# Nanobody variants against a DUF3244 domain-containing protein from Aequorivita

The target, a DUF3244 domain-containing protein from Aequorivita: MKKLLTLIAFLLVSFVYGQENNNTDYSSTISMEPSEVSSSALLNFEFSDASTIKYIISRNDIDVSTKEISKNEGLQMVKADFSFLENGTYEIRFLIDEVEVKKIAFRKI

The starting nanobody, numbered sequentially along the chain: QVQLVESGGGLVQAGGSLRLSCAASGFTSDDYQMAWYRQAPGKEREWVAAINIFFNTIKYADSVKGRFTISRDNAKNTVYLQMNSLKPEDTAVYYCYVYDEGNYWGQGTQVTVSA

Co-folded model of the target and the binder:
């Protein structure tokens, strides 16, 4: 009985946290500018939670760079250096807690 | 090692103004963000305003837009927070913050706004 009630309470808390995290629309709070990048881009993280954010740059489904950002609470702006990339079309994918929360296409020029 | 020196806090009447300064040194890169956070007693620390130094992009929390202005002096690596039309709810310890491949915090400066 206590084990079941504890499990139900834990599942409900986990569901609320998971639902809140999964229902947070990171796609509207994560952005990159510009979309045609000559050397560097600004990554904007406009959400309140502190998070460890991983971003992965890939071309043709081949990962070419991975970085982690230790985001503090509140808005954070981070410069991403793309000067090492060959010209072409890329994707940058953002992961929080190993879940992809945003994907942005860009061009290196 | 990034080092931050804050100044400019104090006691002010509602409707008044203060200007905070944060002098920064010891950066390991040329791409960093400087920001102001604040923490009122019994509350979580909250972000107030930020500037990305490389892009010169400035952003504000909704609660301070139109009243606070962040600016910088590139020659001195100093960031300012001009706080106008101060309200009692602006009372907090204000922290300078730098993101430069890591998180760096100043010691904090007290701002007290009396009714």
């Amino acid at each position: 009985m206590k084990k079941l009630l504890t499990l139900i309470a834990f599942l409900l808390v986990s569901f609320v946290y998971g639902q809140e995290n999964n229902n947070t629309d990171y796609s509207s709070t994560i952005s990159m500018e510009p979309s045609e990048v000559s050397s560097s881009a600004l990554l904007n993280f406009e959400f309140s939670d502190a998070s460890t954010i991983k971003y992965i740059i890939s071309r043709n489904d081949i990962d070419v760079s991975t970085k982690e950002i230790s985001k503090n609470e509140g808005l954070q702006m981070v410069k991403a250096d793309f000067s090492f990339l060959e010209n072409g079309t890329y994707e940058i994918r953002f992961l929080i807690d190993e879940v992809e929360v945003k994907k942005i296409a860009f061009r290196k020029i | 090692q990034v080092q931050l020196v804050e100044s400019g806090g104090g006691l002010v009447q509602a409707g008044g103004s203060l200007r905070l300064s944060c002098a920064a040194s010891g950066f390991t890169s040329d791409d960093y963000q400087m920001a102001w956070y604040r923490q009122a007693p019994g509350k979580e620390r909250e972000w107030v305003a930020a500037i990305n130094i490389f892009f010169n992009t400035i952003k504000y929390a909704d609660s301070v837009k139109g009243r606070f202005t962040i600016s910088r002096d590139n020659a001195k690596n100093t960031v300012y927070l001009q706080m106008n039309s101060l309200k009692p709810e602006d009372t907090a310890v204000y922290y300078c913050y730098v993101y430069d491949e890591g998180n760096y915090w100043g010691q904090g400066t007290q701002v007290t706004v009396s009714a």

All structures and binding effects described here come from computation, not from experiment.

## F to W at position 55

The binder's F55, in CDR2, rests against target S40, A41, L42 and K79. Replacing it with W weakens predicted binding. Tryptophan reaches the same residues, so its extra bulk may simply fit this strand surface less well. The starting design remains the incumbent.

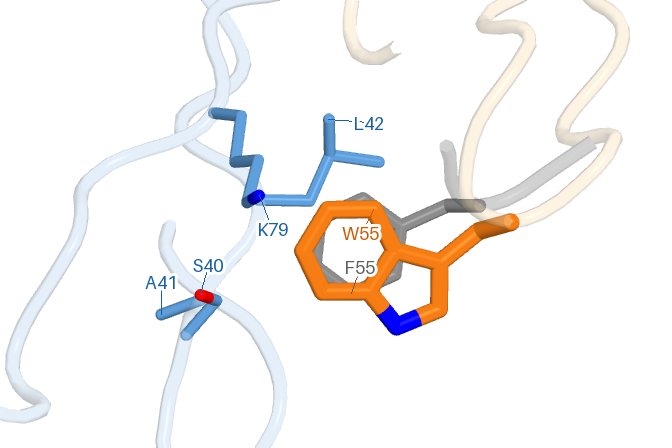
F to W at position 55 beside target S40, A41, L42 and K79, with the old side chain gray, the new one orange and the target blue. These views use one predicted model apiece and draw its polar contacts as dashes; a bond that most other predictions lack is treated as absent in the text.

## N to H at position 103

In the binder's CDR3, N103 only grazes target S70 and N72. With H here, the variant is more likely to bind, by the model, and becomes the incumbent. H103 hydrogen-bonds to S70, including its backbone, and leans on N72. The imidazole probably suits this polar patch by combining hydrogen bonding with a flat packing face.

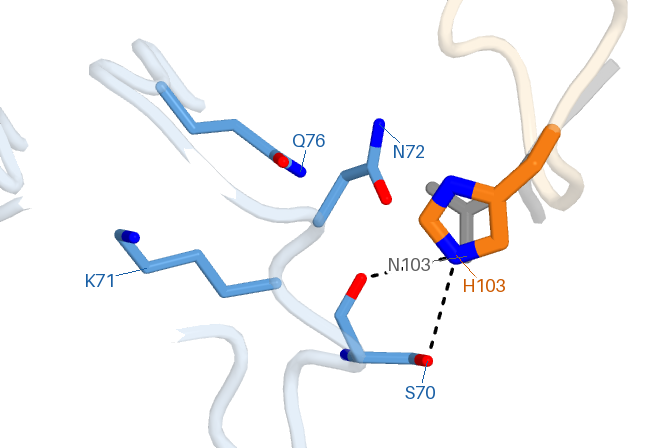
N to H at position 103, with target S70, K71, N72 and Q76.

## A to I at position 50, F to I at position 55

The binder's A50 brushes target M77, while F55 covers S40, A41, L42 and K79. Predicted binding is far weaker with both replacements, and the incumbent stays. The model cannot place this variant reliably, so crowding at 50 and loss of the ring at 55 are only possible explanations.

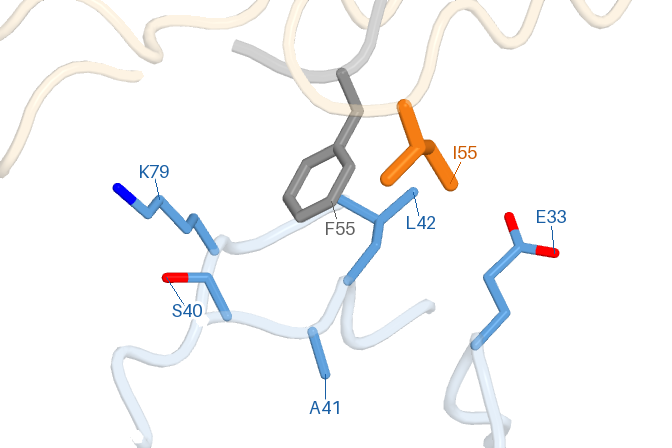
F to I at position 55, with target E33, S40, A41, L42 and K79.

## K to N at position 59, Y to N at position 97

The binder's K59 forms a salt bridge with target E46 and lies along L75 and M77; its Y97 meets target N72. This variant is much less likely to bind, by the model, and is dropped. N59 merely skims target N44 and M77, N97 hardly reaches N72, and binder H103 loses a hydrogen bond to S70. Asparagine seems too short, though the two replacements cannot be judged separately.

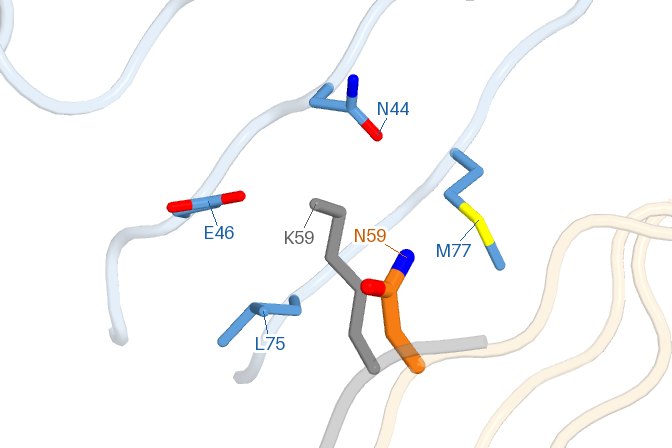
K to N at position 59, with target N44, E46, L75 and M77.

## N to M at position 52, F to I at position 55

Binder N52 touches target L42 and M77, next to the patch under F55. Predicted binding weakens, leaving the incumbent in place. M52 keeps those partners and adds target K79, but I55 retains only L42, and binder Q33 loses target Q76. Reduced coverage at 55 is a plausible cause, although methionine may contribute.

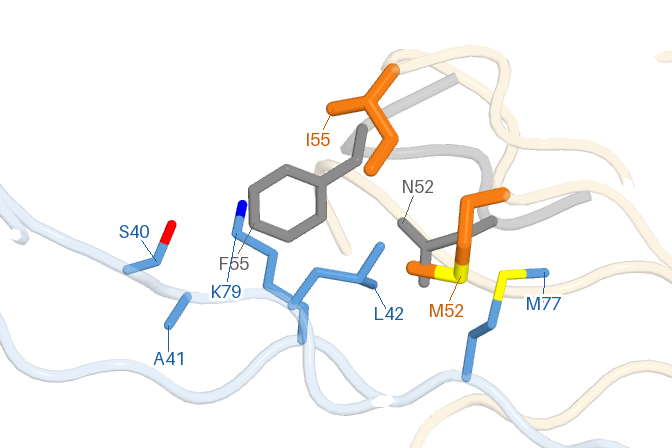
N to M at position 52 and F to I at position 55, with target S40, A41, L42, M77 and K79.

## H to Y at position 103

The incumbent's H103 hydrogen-bonds to target S70 and sits against N72. By the model, tyrosine makes binding less likely, so histidine stays. Y103 keeps N72 but loses the bonds to S70. Although binder K59 gains target N44, the framework loosens: Y37 stops packing against target E73, R45 loses its salt bridge there, and W47 leaves G74. The larger ring may disturb how this target loop seats.

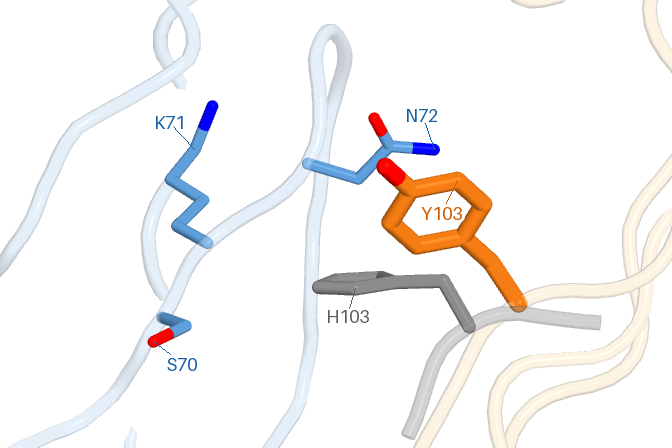
H to Y at position 103, with target S70, K71 and N72.

## D to F at position 31, I to L at position 51

Binder D31, in CDR1, lies against target K79, and I51 is at the fringe of target M77. The pair gives weaker predicted binding and is not kept. F31 finds no lasting partner, while L51 stays marginal. Binder Y32 gains target K79 and Y99 gains V78, but W47 loses G74. Removing an acidic residue beside a lysine is the likelier cost, though it is not isolated.

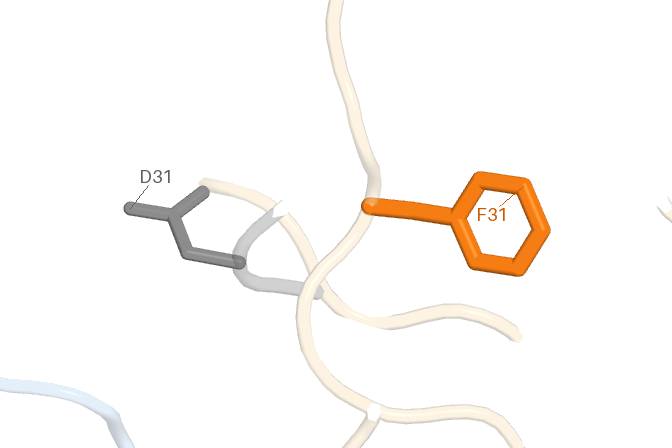
D to F at position 31, with the old binder laid onto the new pose and no target residue close enough to draw.

## F to L at position 55, Y to Q at position 99

Binder F55 spans target S40, A41, L42 and K79, and Y99 rests on target Q76. Predicted binding is far weaker, so the incumbent holds. L55 touches only target L42 and E33, with binder F54 taking over S40 and A41. Q99 stays against Q76 and adds a hydrogen bond to it, which apparently cannot offset the loss of one or both rings.

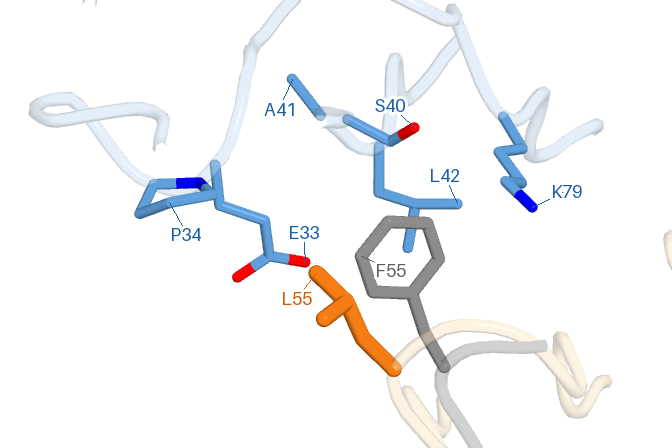
F to L at position 55, with target E33, P34, S40, A41, L42 and K79.

## F to W at position 54

The binder's F54 leans on target K79. Tryptophan leaves predicted binding about the same, and the incumbent is retained. W54 also contacts just K79, suggesting that the lysine accepts either ring and the added surface goes unused.

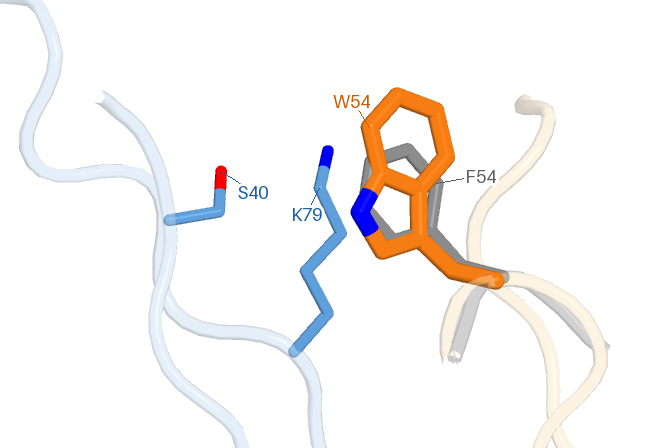
F to W at position 54, with target S40 and K79.

## Y to I at position 32, F to Y at position 54

Binder Y32 has no persistent contact with the target, while F54 meets target K79. This variant is much more likely to bind, by the model, and takes over as incumbent. I32 still has no steady partner and Y54 stays on K79, but their neighbours change. Binder D30 now packs against K79, and D31 reaches target V78 and hydrogen-bonds to the K79 backbone. CDR1 seems to settle closer to the strand, an effect that could come from either replacement or both.

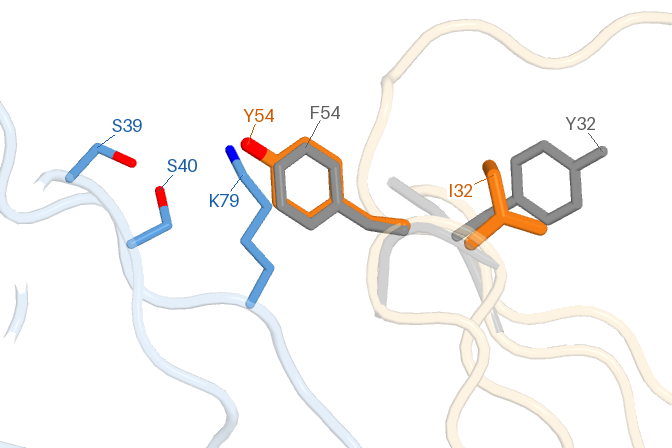
F to Y at position 54 and Y to I at position 32, with target S39, S40 and K79.

## K to L at position 59

Binder K59 now lies along target N44, E46, L75 and M77, with its salt bridge to E46. With leucine, predicted binding is weaker, so lysine stays. L59 touches only L75, and new contacts from binder Q33 to target Q76 and from H103 to K71 do not compensate. Like asparagine, leucine lacks both the reach and the positive charge that this site appears to favor.

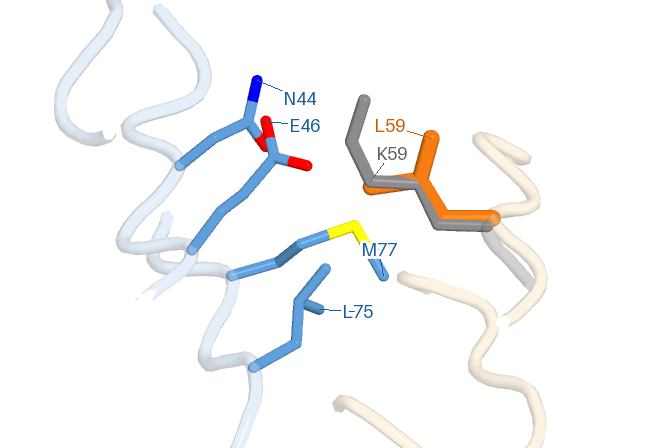
K to L at position 59, with target N44, E46, L75 and M77.

## N to H at position 52, E to G at position 101

Binder N52 contacts target L42 and M77, whereas E101 makes no sustained contact. Together the replacements strengthen predicted binding, giving a new incumbent. H52 keeps the same partners and G101 has no steady one, but binder Y99 gains target V78 and H103 packs against S70. Histidine may cover the hydrophobic pair better, or glycine may let CDR3 relax toward the target; the variant does not distinguish these.

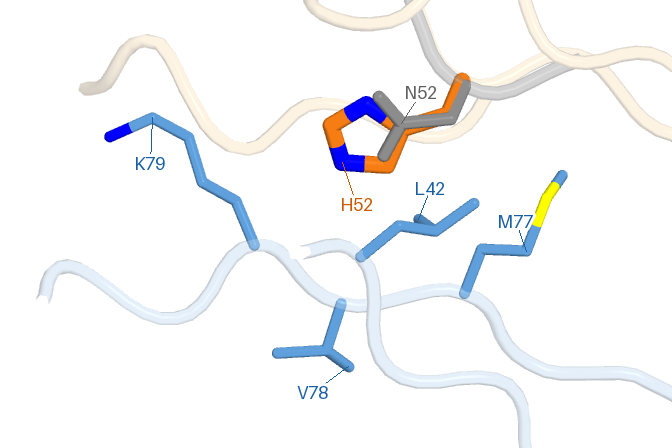
N to H at position 52, with target L42, M77, V78 and K79.

## Q to H at position 33, H to Y at position 103

Binder Q33 hydrogen-bonds to the backbone of target L75 and M77 and rests on M77. H103 bonds to target S70 and lies across S70, K71 and N72. The model rates this variant less likely to bind, and it is set aside. H33 touches Q76 and M77 without the backbone bonds, and Y103 keeps only N72. Binder Y37 shifts from target N72 and E73 to G74 and L75, and A50 gains L75. The earlier result for tyrosine alone makes position 103 a likely contributor.

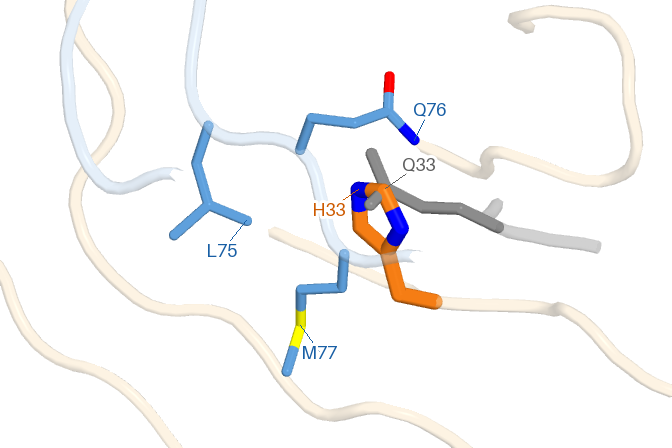
Q to H at position 33, with target L75, Q76 and M77.

## D to F at position 31, F to S at position 55

Binder D31 contacts target V78 and K79 and bonds to the K79 backbone, while F55 covers S40, A41, L42 and K79. Predicted binding becomes far weaker, and the incumbent stands. No dependable binding position emerges for the variant. Both original side chains meet K79, so losing them together plausibly undermines that end of the interface.

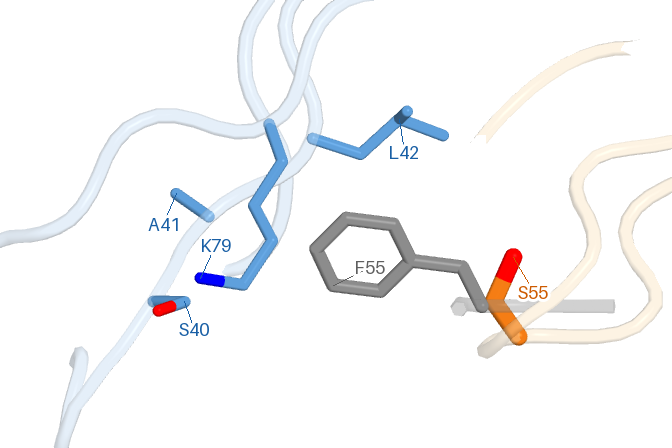
F to S at position 55, with the variant laid onto the earlier design's pose beside target S40, A41, L42 and K79.

## D to E at position 30, Q to H at position 33

Binder D30 packs and forms a salt bridge with target K79, and Q33 bonds to the backbone of target L75 and M77. The variant is about as likely to bind, by the model, so the incumbent continues. E30 preserves the salt bridge, while H33 keeps the M77 backbone bond and lies against L75, Q76 and M77. Each seems to do much the same job as its predecessor.

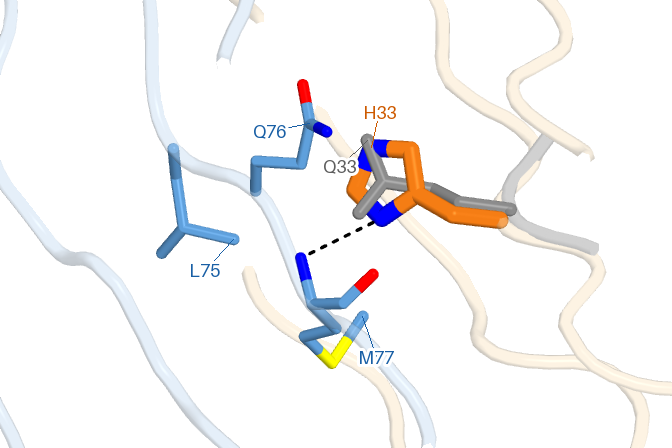
Q to H at position 33, with target L75, Q76 and M77.

## I to L at position 51

The binder's I51 scarcely reaches target M77. Predicted binding is essentially unchanged with leucine, which is not adopted. L51 is equally peripheral, and its tolerance here points toward F31 as the problem in the earlier pairing, although the background differs.

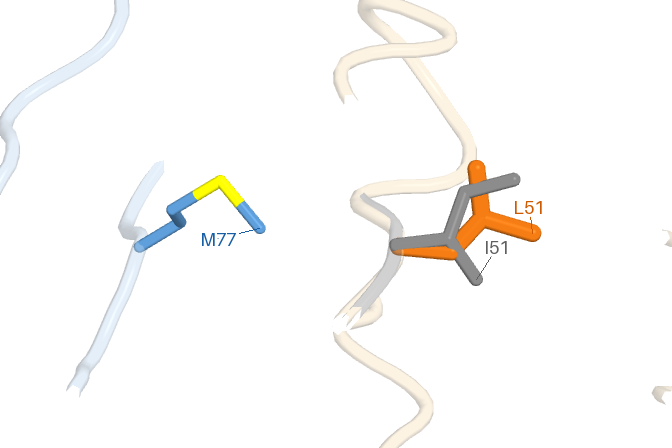
I to L at position 51, with target M77.

## The final design

The best design overall carries Y to I at position 32, N to H at 52, F to Y at 54, E to G at 101 and N to H at 103. Its predicted binding is far stronger than that of the starting nanobody, and its interface is modelled with confidence.

Final sequence: QVQLVESGGGLVQAGGSLRLSCAASGFTSDDIQMAWYRQAPGKEREWVAAIHIYFNTIKYADSVKGRFTISRDNAKNTVYLQMNSLKPEDTAVYYCYVYDGGHYWGQGTQVTVSA

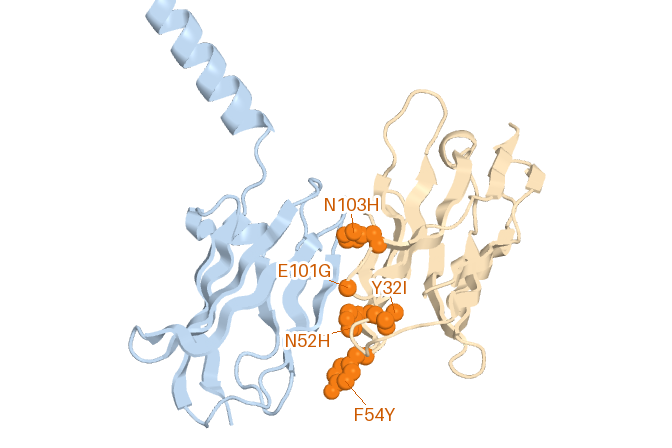
The final complex, with the target pale blue, the binder pale orange and side chains that differ from the start as orange spheres.

## What this target wants from a binder

Around target K79, the predictions favor acidic residues at binder positions 30 and 31, an aromatic ring at 54, and phenylalanine at 55, which also covers target S40, A41 and L42. Tryptophan at 55 fares worse, as does every variant with a smaller residue there, though always alongside another replacement.

In the middle, they favor a backbone hydrogen-bonding partner at binder position 33, packing from H52 and T57 against target L42 and M77, and a long, positive K59 reaching target E46. At the other end, histidine at 103 is preferred to asparagine or tyrosine for bonding to target S70. Binder Y37, R45 and W47 hold the target's N72 to L75 loop, while Y97 and Y99 meet N72, Q76 and V78.

The predictions also favor I32 with Y54, and G101 with H52, each only as a pair. They argue against shorter, neutral residues at 59 and, less directly, against phenylalanine at 31 or giving up the tyrosines at 97 and 99.